Researcher: The target is an HMA domain-containing protein from Cyanobacteriota: MSLQLKVPKLACAACVNTVTKAIRSVDTTAKVEADPKTKIVRIDTQREEAEIKAAIASVGYPAA

The starting nanobody is: DVQLVESGGGLVQPGGSLRLSCAASGFTLGDRVNGWFRQAPGKEREFIGATRANGDKAWYAYSEKGRFTISRDNSKNTLYLQMNSLRPEDTAVYYCAALRAAAGSRPSGFYWGQGTLVTVSS

The two are predicted to dock like this:
């Protein structure tokens, strides 16, 4: 399943790393491509969108 | 022997309030991410808000408009959702969930409760 989320606070490489780790805390096999310029995070995962959103939010980066 | 049990759902009039409870057994809520979710008929499950691991701070879905508040009582191993100014579109089955692993452990997804129904209707 492919997800595309807007993450307004995504600003830098450290932010990308934090968000990627949060997503992989739910799904270690997830493919994550995050662009701090567009604030778009694309995720290939077997988990529900709601679970991915919860993980990202829990580290301070809620998706819009 | 892990269990999450939601309670507090029911019928409420528009503009009303409800407080949902989620009692956990078999693991500790406070050392992992916990969250509230809901699913209306015919829709995908929707994220409402989540706590961080090893902390009391809650983060809410961007679409949430400040009507809902999450809290946790670690001495009772219970998560709460306070819902105010309820609207008919809030009608859904509400679920609590917690990451299966404590912070720093191998990821494995969430434990889920069975849900509690909230109906907002006159």
């Amino acid at each position: 399943m492919s997800l595309q989320l807007k993450v307004p606070k995504l600003a830098c490489a450290a932010c990308v790393n934090t968000v990627t780790k949060a997503i992989r805390s739910v799904d270690t096999t997830a493919k994550v491509e995050a662009d701090p310029k567009t604030k778009i995070v694309r995720i290939d995962t077997q988990r529900e969108e709601a679970e991915i959103k919860a993980a990202i939010a829990s580290v301070g980066y809620p998706a819009a | 022997d892990v269990q999450l049990v939601e309670s507090g759902g029911g019928l409420v009039q528009p503009g009303g309030s409800l407080r949902l409870s989620c009692a956990a057994s078999g693991f500790t809520l406070g050392d992992r991410v916990n969250g509230w979710f809901r699913q209306a008929p015919g829709k995908e499950r929707e994220f409402i808000g989540a706590t961080r691991a090893n902390g009391d701070k809650a983060w809410y879905a961007y679409s949430e408009k400040g009507r809902f508040t999450i809290s946790r009582d670690n001495s009772k191993n219970t998560l709460y959702l306070q819902m105010n100014s309820l609207r008919p579109e809030d009608t859904a089955v509400y679920y609590c969930a917690a990451l299966r692993a404590a912070a720093g452990s191998r990821p494995s997804g969430f434990y889920w409760g069975q849900g509690t129904l909230v109906t907002v209707s006159s």

Modeller: Every structure here is predicted, and every effect comes from comparing those predictions rather than from measurement.

Researcher: With each chain numbered sequentially, the first step is V33G. The binder's V33, in CDR1, rests against target S58. In the model, does the change tighten or loosen the complex?

Modeller: It loosens the modelled complex greatly, leaving no reliable placement for the binder. Glycine has no side chain and frees the backbone, which may unsettle this part of CDR1.

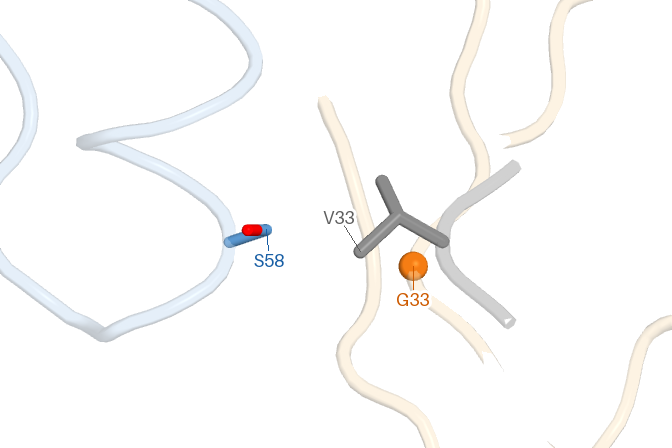
V33G beside target S58, with the old side chain gray, the new residue orange and the target's residues blue. Dashes in these pictures mark polar contacts in a single prediction; the discussion ignores those that don't recur across predictions.

Researcher: G109, in CDR3, grazes target V26 and R47. Relative to the incumbent, still the starting design, is G109M predicted to bind more tightly or more loosely?

Modeller: More loosely. Methionine brushes only target R47, although binder W59 picks up target P62. A side chain here probably holds the loop away from target V26.

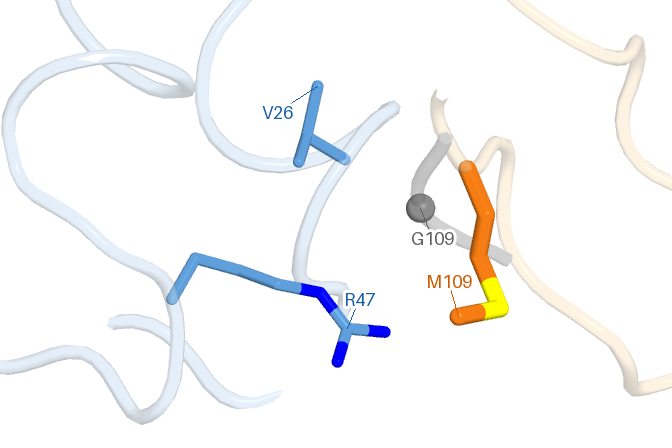
G109M with target V26 and R47.

Researcher: P107Y/G109D changes that glycine along with CDR3's P107, which lies against target R24, S25, V26 and T28. Is predicted binding impaired?

Modeller: Yes, severely, and no dependable complex emerges. Losing the proline's fit or crowding position 109 could be responsible, but this step cannot separate them.

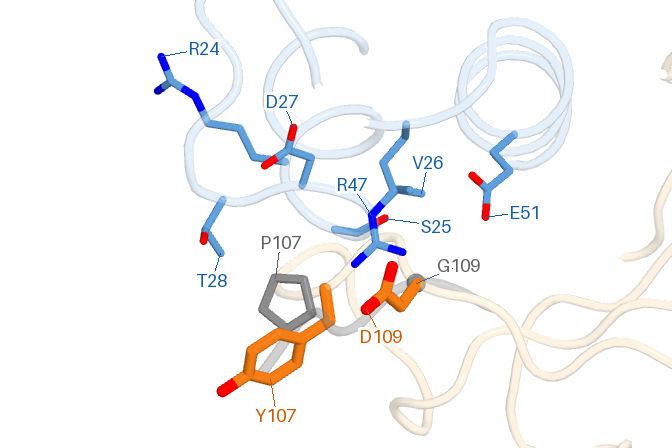
P107Y/G109D laid onto the earlier design's pose, with target R24 to T28, R47 and E51.

Researcher: Suppose someone swaps in G109V alone, where glycine skims target V26 and R47. Would that be an upgrade for modelled binding?

Modeller: No, a downgrade. Valine keeps just a faint touch on target R47. Binder S108 gains a backbone hydrogen bond with target S25, but binder F110 loses target V26, suggesting that the loop shifts to make room.

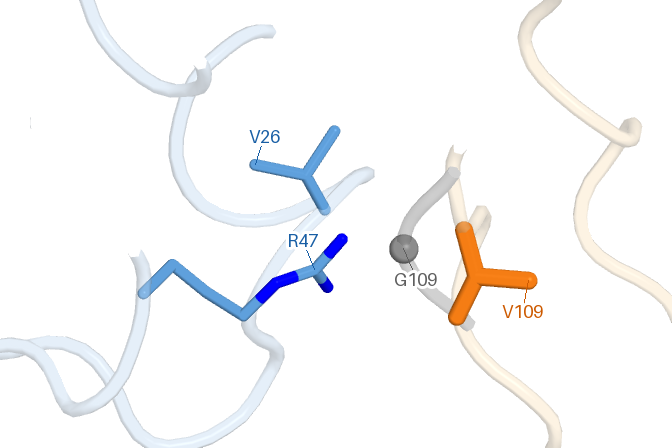
G109V with target V26 and R47.

Researcher: Is G109I, at the same spot beside target V26 and R47, tolerated without loss of predicted affinity?

Modeller: No, much of the predicted affinity is lost, and the binding arrangement becomes uncertain. With methionine and valine also costly, the loop seems to need glycine's small size or its backbone freedom.

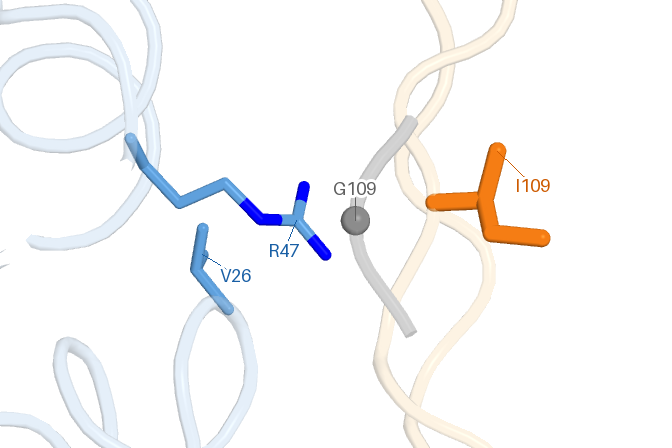
G109I with target V26 and R47.

Researcher: CDR2's T51 lightly touches target S58, while CDR3's F110 sits against target V26 and E51. Does T51I/F110H tighten or loosen the computed complex?

Modeller: It loosens the computed complex sharply, with no trustworthy structure to inspect. Histidine may be a poor substitute for the nonpolar phenyl ring, though the isoleucine could contribute too.

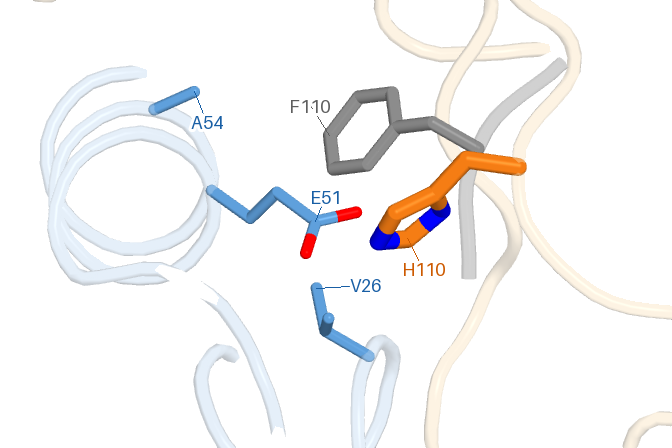
F110H, with the variant laid onto the earlier design's pose, near target V26, E51 and A54.

Researcher: V33A shortens the CDR1 valine that leans on target S58. Is that variant a tighter or a looser predicted binder than the incumbent?

Modeller: Tighter, so V33A is carried forward in the new incumbent. Alanine itself hardly reaches target S58, but binder A50 now settles against that serine, and binder W59 and Y62 both gain target P62. A methyl group may let the neighbours approach while keeping a backbone restraint that glycine lacks.

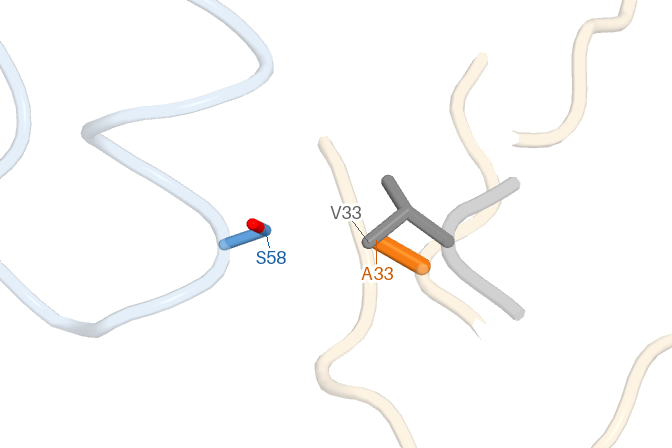
V33A with target S58.

Researcher: In this incumbent, binder G109 forms a backbone-to-backbone hydrogen bond with target V26, and binder F110 still covers target V26 and E51. Is modelled binding impaired by G109L/F110H?

Modeller: Yes, heavily, and the binder cannot be placed with confidence. Leucine plausibly obstructs the close backbone approach while histidine weakens the adjacent packing, but their shares are unresolved.

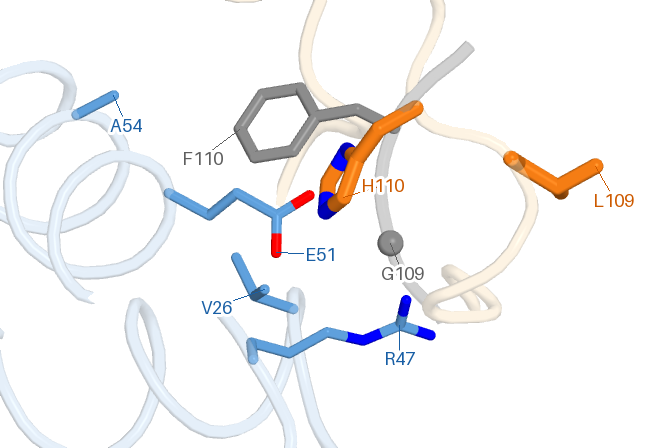
G109L/F110H with target V26, R47, E51 and A54.

Researcher: Binder P107 now rests only on target S25. Would swapping in P107G be an upgrade for predicted binding?

Modeller: No, more of a wash, and the incumbent keeps proline. Glycine makes only glancing contact with target S25, so the proline ring appears to contribute little in this design.

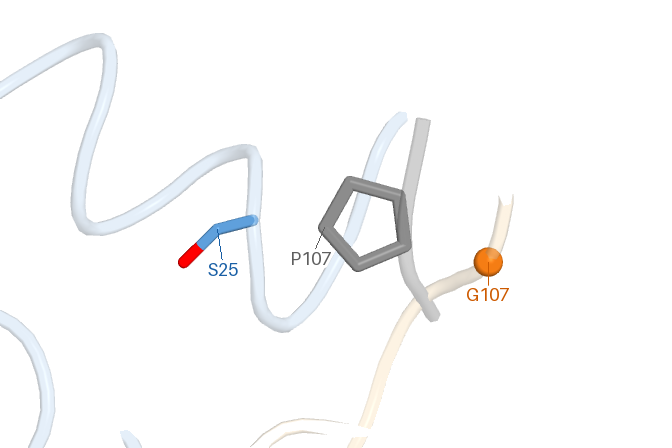
P107G with target S25.

Researcher: CDR2's W59 spreads over target A57, S58, G60 and P62, and CDR3's L99 just reaches target S25 and V26. Is W59Y/L99Y tolerated without loss of computed affinity?

Modeller: No, computed affinity falls steeply, and no convincing arrangement remains. Tyrosine might cover too little surface at 59 or take too much room at 99; the pair leaves that open.

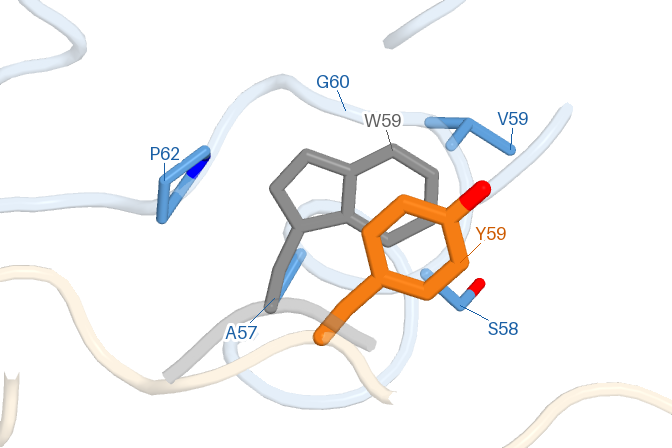
W59Y with target A57, S58, V59, G60 and P62.

Researcher: The binder's A50, in CDR2, contacts target S58, and its G109 bonds to the backbone of target V26. In the model, does A50L/G109Y tighten or loosen the complex?

Modeller: It makes the modelled complex far looser. Leucine reaches target A54, A57 and S58, but tyrosine finds no stable partner. Binder W59 loses target S58, and binder F110 trades target V26 for A54. The leucine's wider reach apparently cannot offset the lost backbone bond and displaced neighbours, and it may cause some displacement itself.

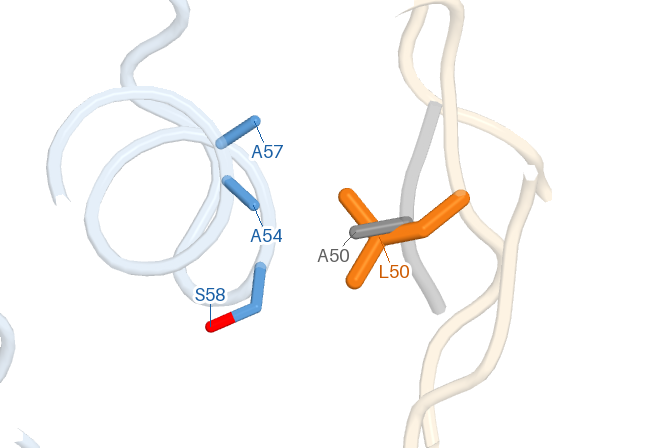
Binder A50L with target A54, A57 and S58.

Researcher: W59A removes the binder's indole ring from target A57, S58, G60 and P62. Against the incumbent, is it expected to bind more tightly or more loosely?

Modeller: More loosely. Alanine retains only target A57, and binder A50 comes off target S58. Binder L99 gains packing against target S25 and V26, and binder F110's backbone gains a hydrogen bond to target E51, but these seemingly cannot replace the broad cover of tryptophan.

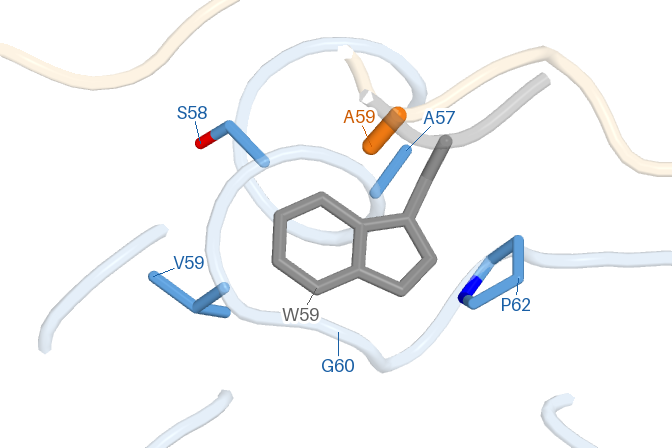
W59A with target A57, S58, V59, G60 and P62.

Researcher: F110H by itself replaces the binder ring lying on target V26 and E51. Is predicted binding impaired?

Modeller: Yes, badly, with no credible docking left. This change alone could therefore account for the losses in both pairs containing it, without clearing its partners. Phenylalanine likely suits the valine and the glutamate's hydrocarbon stem better than smaller, more polar histidine does.

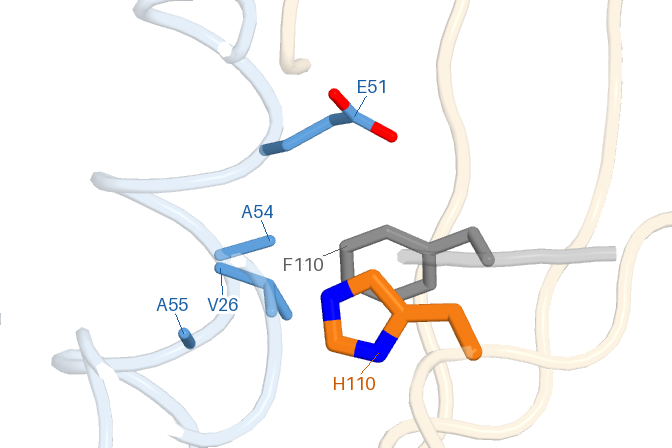
F110H with target V26, E51, A54 and A55.

Researcher: Suppose someone makes W59Q/G109T, replacing the tryptophan over target A57, S58, G60 and P62 and the glycine bonded to target V26. Is that an upgrade for modelled binding?

Modeller: No, a large downgrade. Glutamine holds only target A57 and G60, while threonine loses the backbone bond and merely grazes target R47. Binder R52 takes over from binder A50 against target S58. Both changes probably hurt, since each position is sensitive to other single changes.

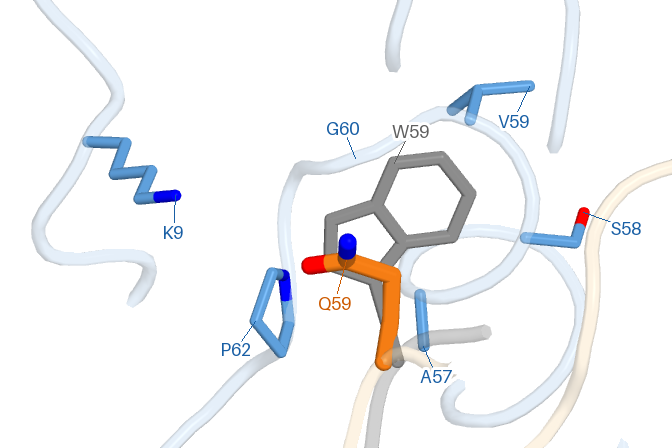
W59Q with target K9, A57 to G60, and P62.

Researcher: CDR2's R52 brushes target S58, and CDR3's P107 sits on target S25. Is R52N/P107Q tolerated without loss of predicted affinity?

Modeller: Yes, and predicted affinity even improves, so both changes join V33A in the incumbent. Asparagine only skims target S58, as glutamine does target S25, which explains little. Binder E44 is no longer close to target E49, so relief of repulsion between negative charges may help. Neither change can be credited alone.

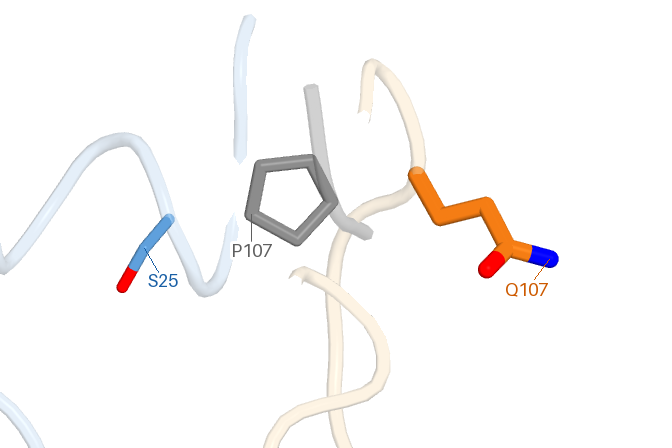
P107Q with target S25.

Researcher: Binder A50 lies against target S58, and binder Q107 faintly touches target S25. Does A50Y/Q107S tighten or loosen the modelled complex?

Modeller: It loosens it greatly, and the prediction gives no firm placement. Because position 107 accepts quite different residues, the likelier cause is a bulky tyrosine in alanine's space, although that change is not isolated.

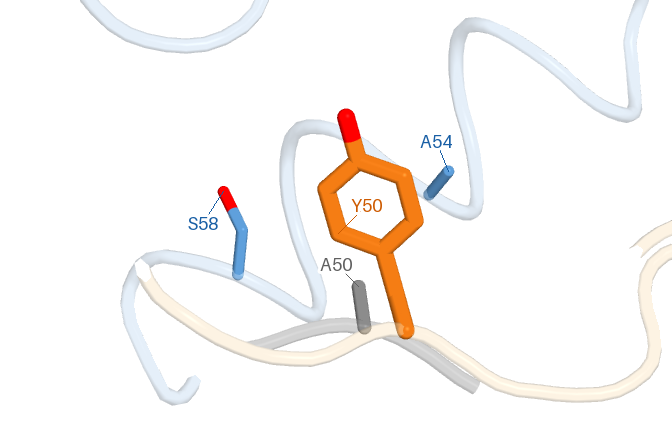
Binder A50Y with target A54 and S58.

Researcher: Q107G removes that glutamine at the edge of target S25. Relative to the incumbent, is it a tighter or a looser predicted binder?

Modeller: Neither; predicted affinity is about level, and glutamine stays. Glycine lightly touches target R24, S25, V26 and T28. Binder G109 loses a backbone bond with target S25, while binder L99 gains packing against target V26 and binder S108 gains a hydrogen bond to target R47. These shifts may roughly cancel.

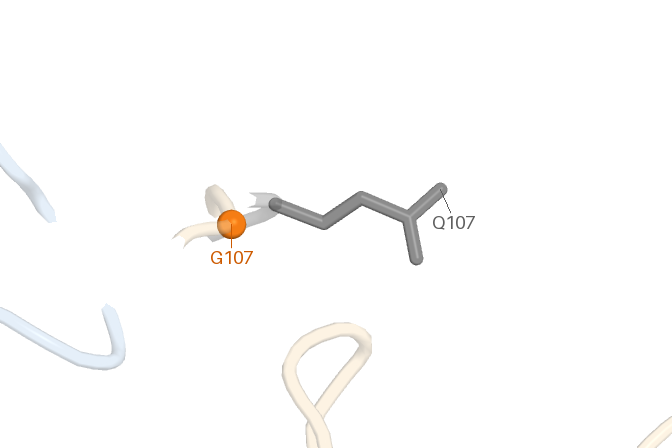
Q107G, with no target residue close enough to be drawn.

Researcher: In CDR3, S108 nestles against target V26, and G109 makes backbone hydrogen bonds with target S25 and V26. Is computed binding impaired by S108K/G109K?

Modeller: Yes, strongly. Binder K108 makes a backbone bond with target S25, but K109 loses both of glycine's bonds and brings positive charge near target R47. Binder Q107 and F110 gain target D27 and A54, respectively. Repulsion probably adds to the usual cost of a side chain at 109, while the role of K108 remains unclear.

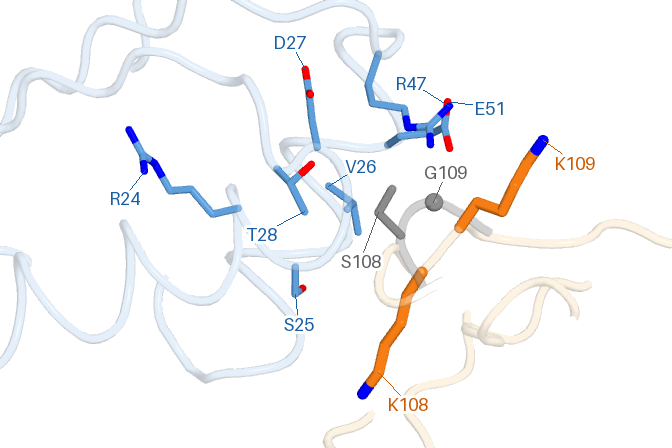
S108K/G109K with target R24 to T28, R47 and E51.

Researcher: Which design ranks best overall?

Modeller: The V33A/R52N/P107Q variant, which has a confidently modelled interface and is predicted to bind far better than the start: DVQLVESGGGLVQPGGSLRLSCAASGFTLGDRANGWFRQAPGKEREFIGATNANGDKAWYAYSEKGRFTISRDNSKNTLYLQMNSLRPEDTAVYYCAALRAAAGSRQSGFYWGQGTLVTVSS

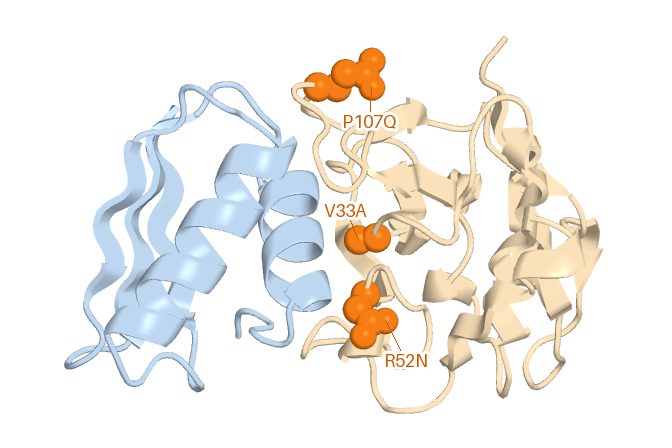
The whole final complex, with the target pale blue, the binder pale orange and the side chains that differ from the start as orange spheres.

Researcher: What does this target want from a binder?

Modeller: The predictions favor aromatic cover over its helical surface. Binder W59 spans target A57, S58, G60 and P62, and binder F110 covers target V26 and E51. In the binder's framework, F37 and F47 share target A50 and A54, with F47 extending to target K53 and A57. Binder Y62 meets target P8 and P62 to A64, binder W112 meets target E51, and binder R45 forms a salt bridge with target E48. No step varies these framework residues, so their value is inferred from contacts alone.

They also favor small binder residues where the chains come close. Glycine at 109 lets the backbone bond with target S25 and V26, and alanine at 33 outranks both valine and glycine. Alanine looks suitable at 50, though larger residues there appear only in paired changes. Position 107 is more permissive, with glutamine favored together with N52 and glycine doing about as well.

The predictions argue against a side chain at binder position 109, including a positive one near target R47, against histidine at 110, and against trimming the tryptophan at 59.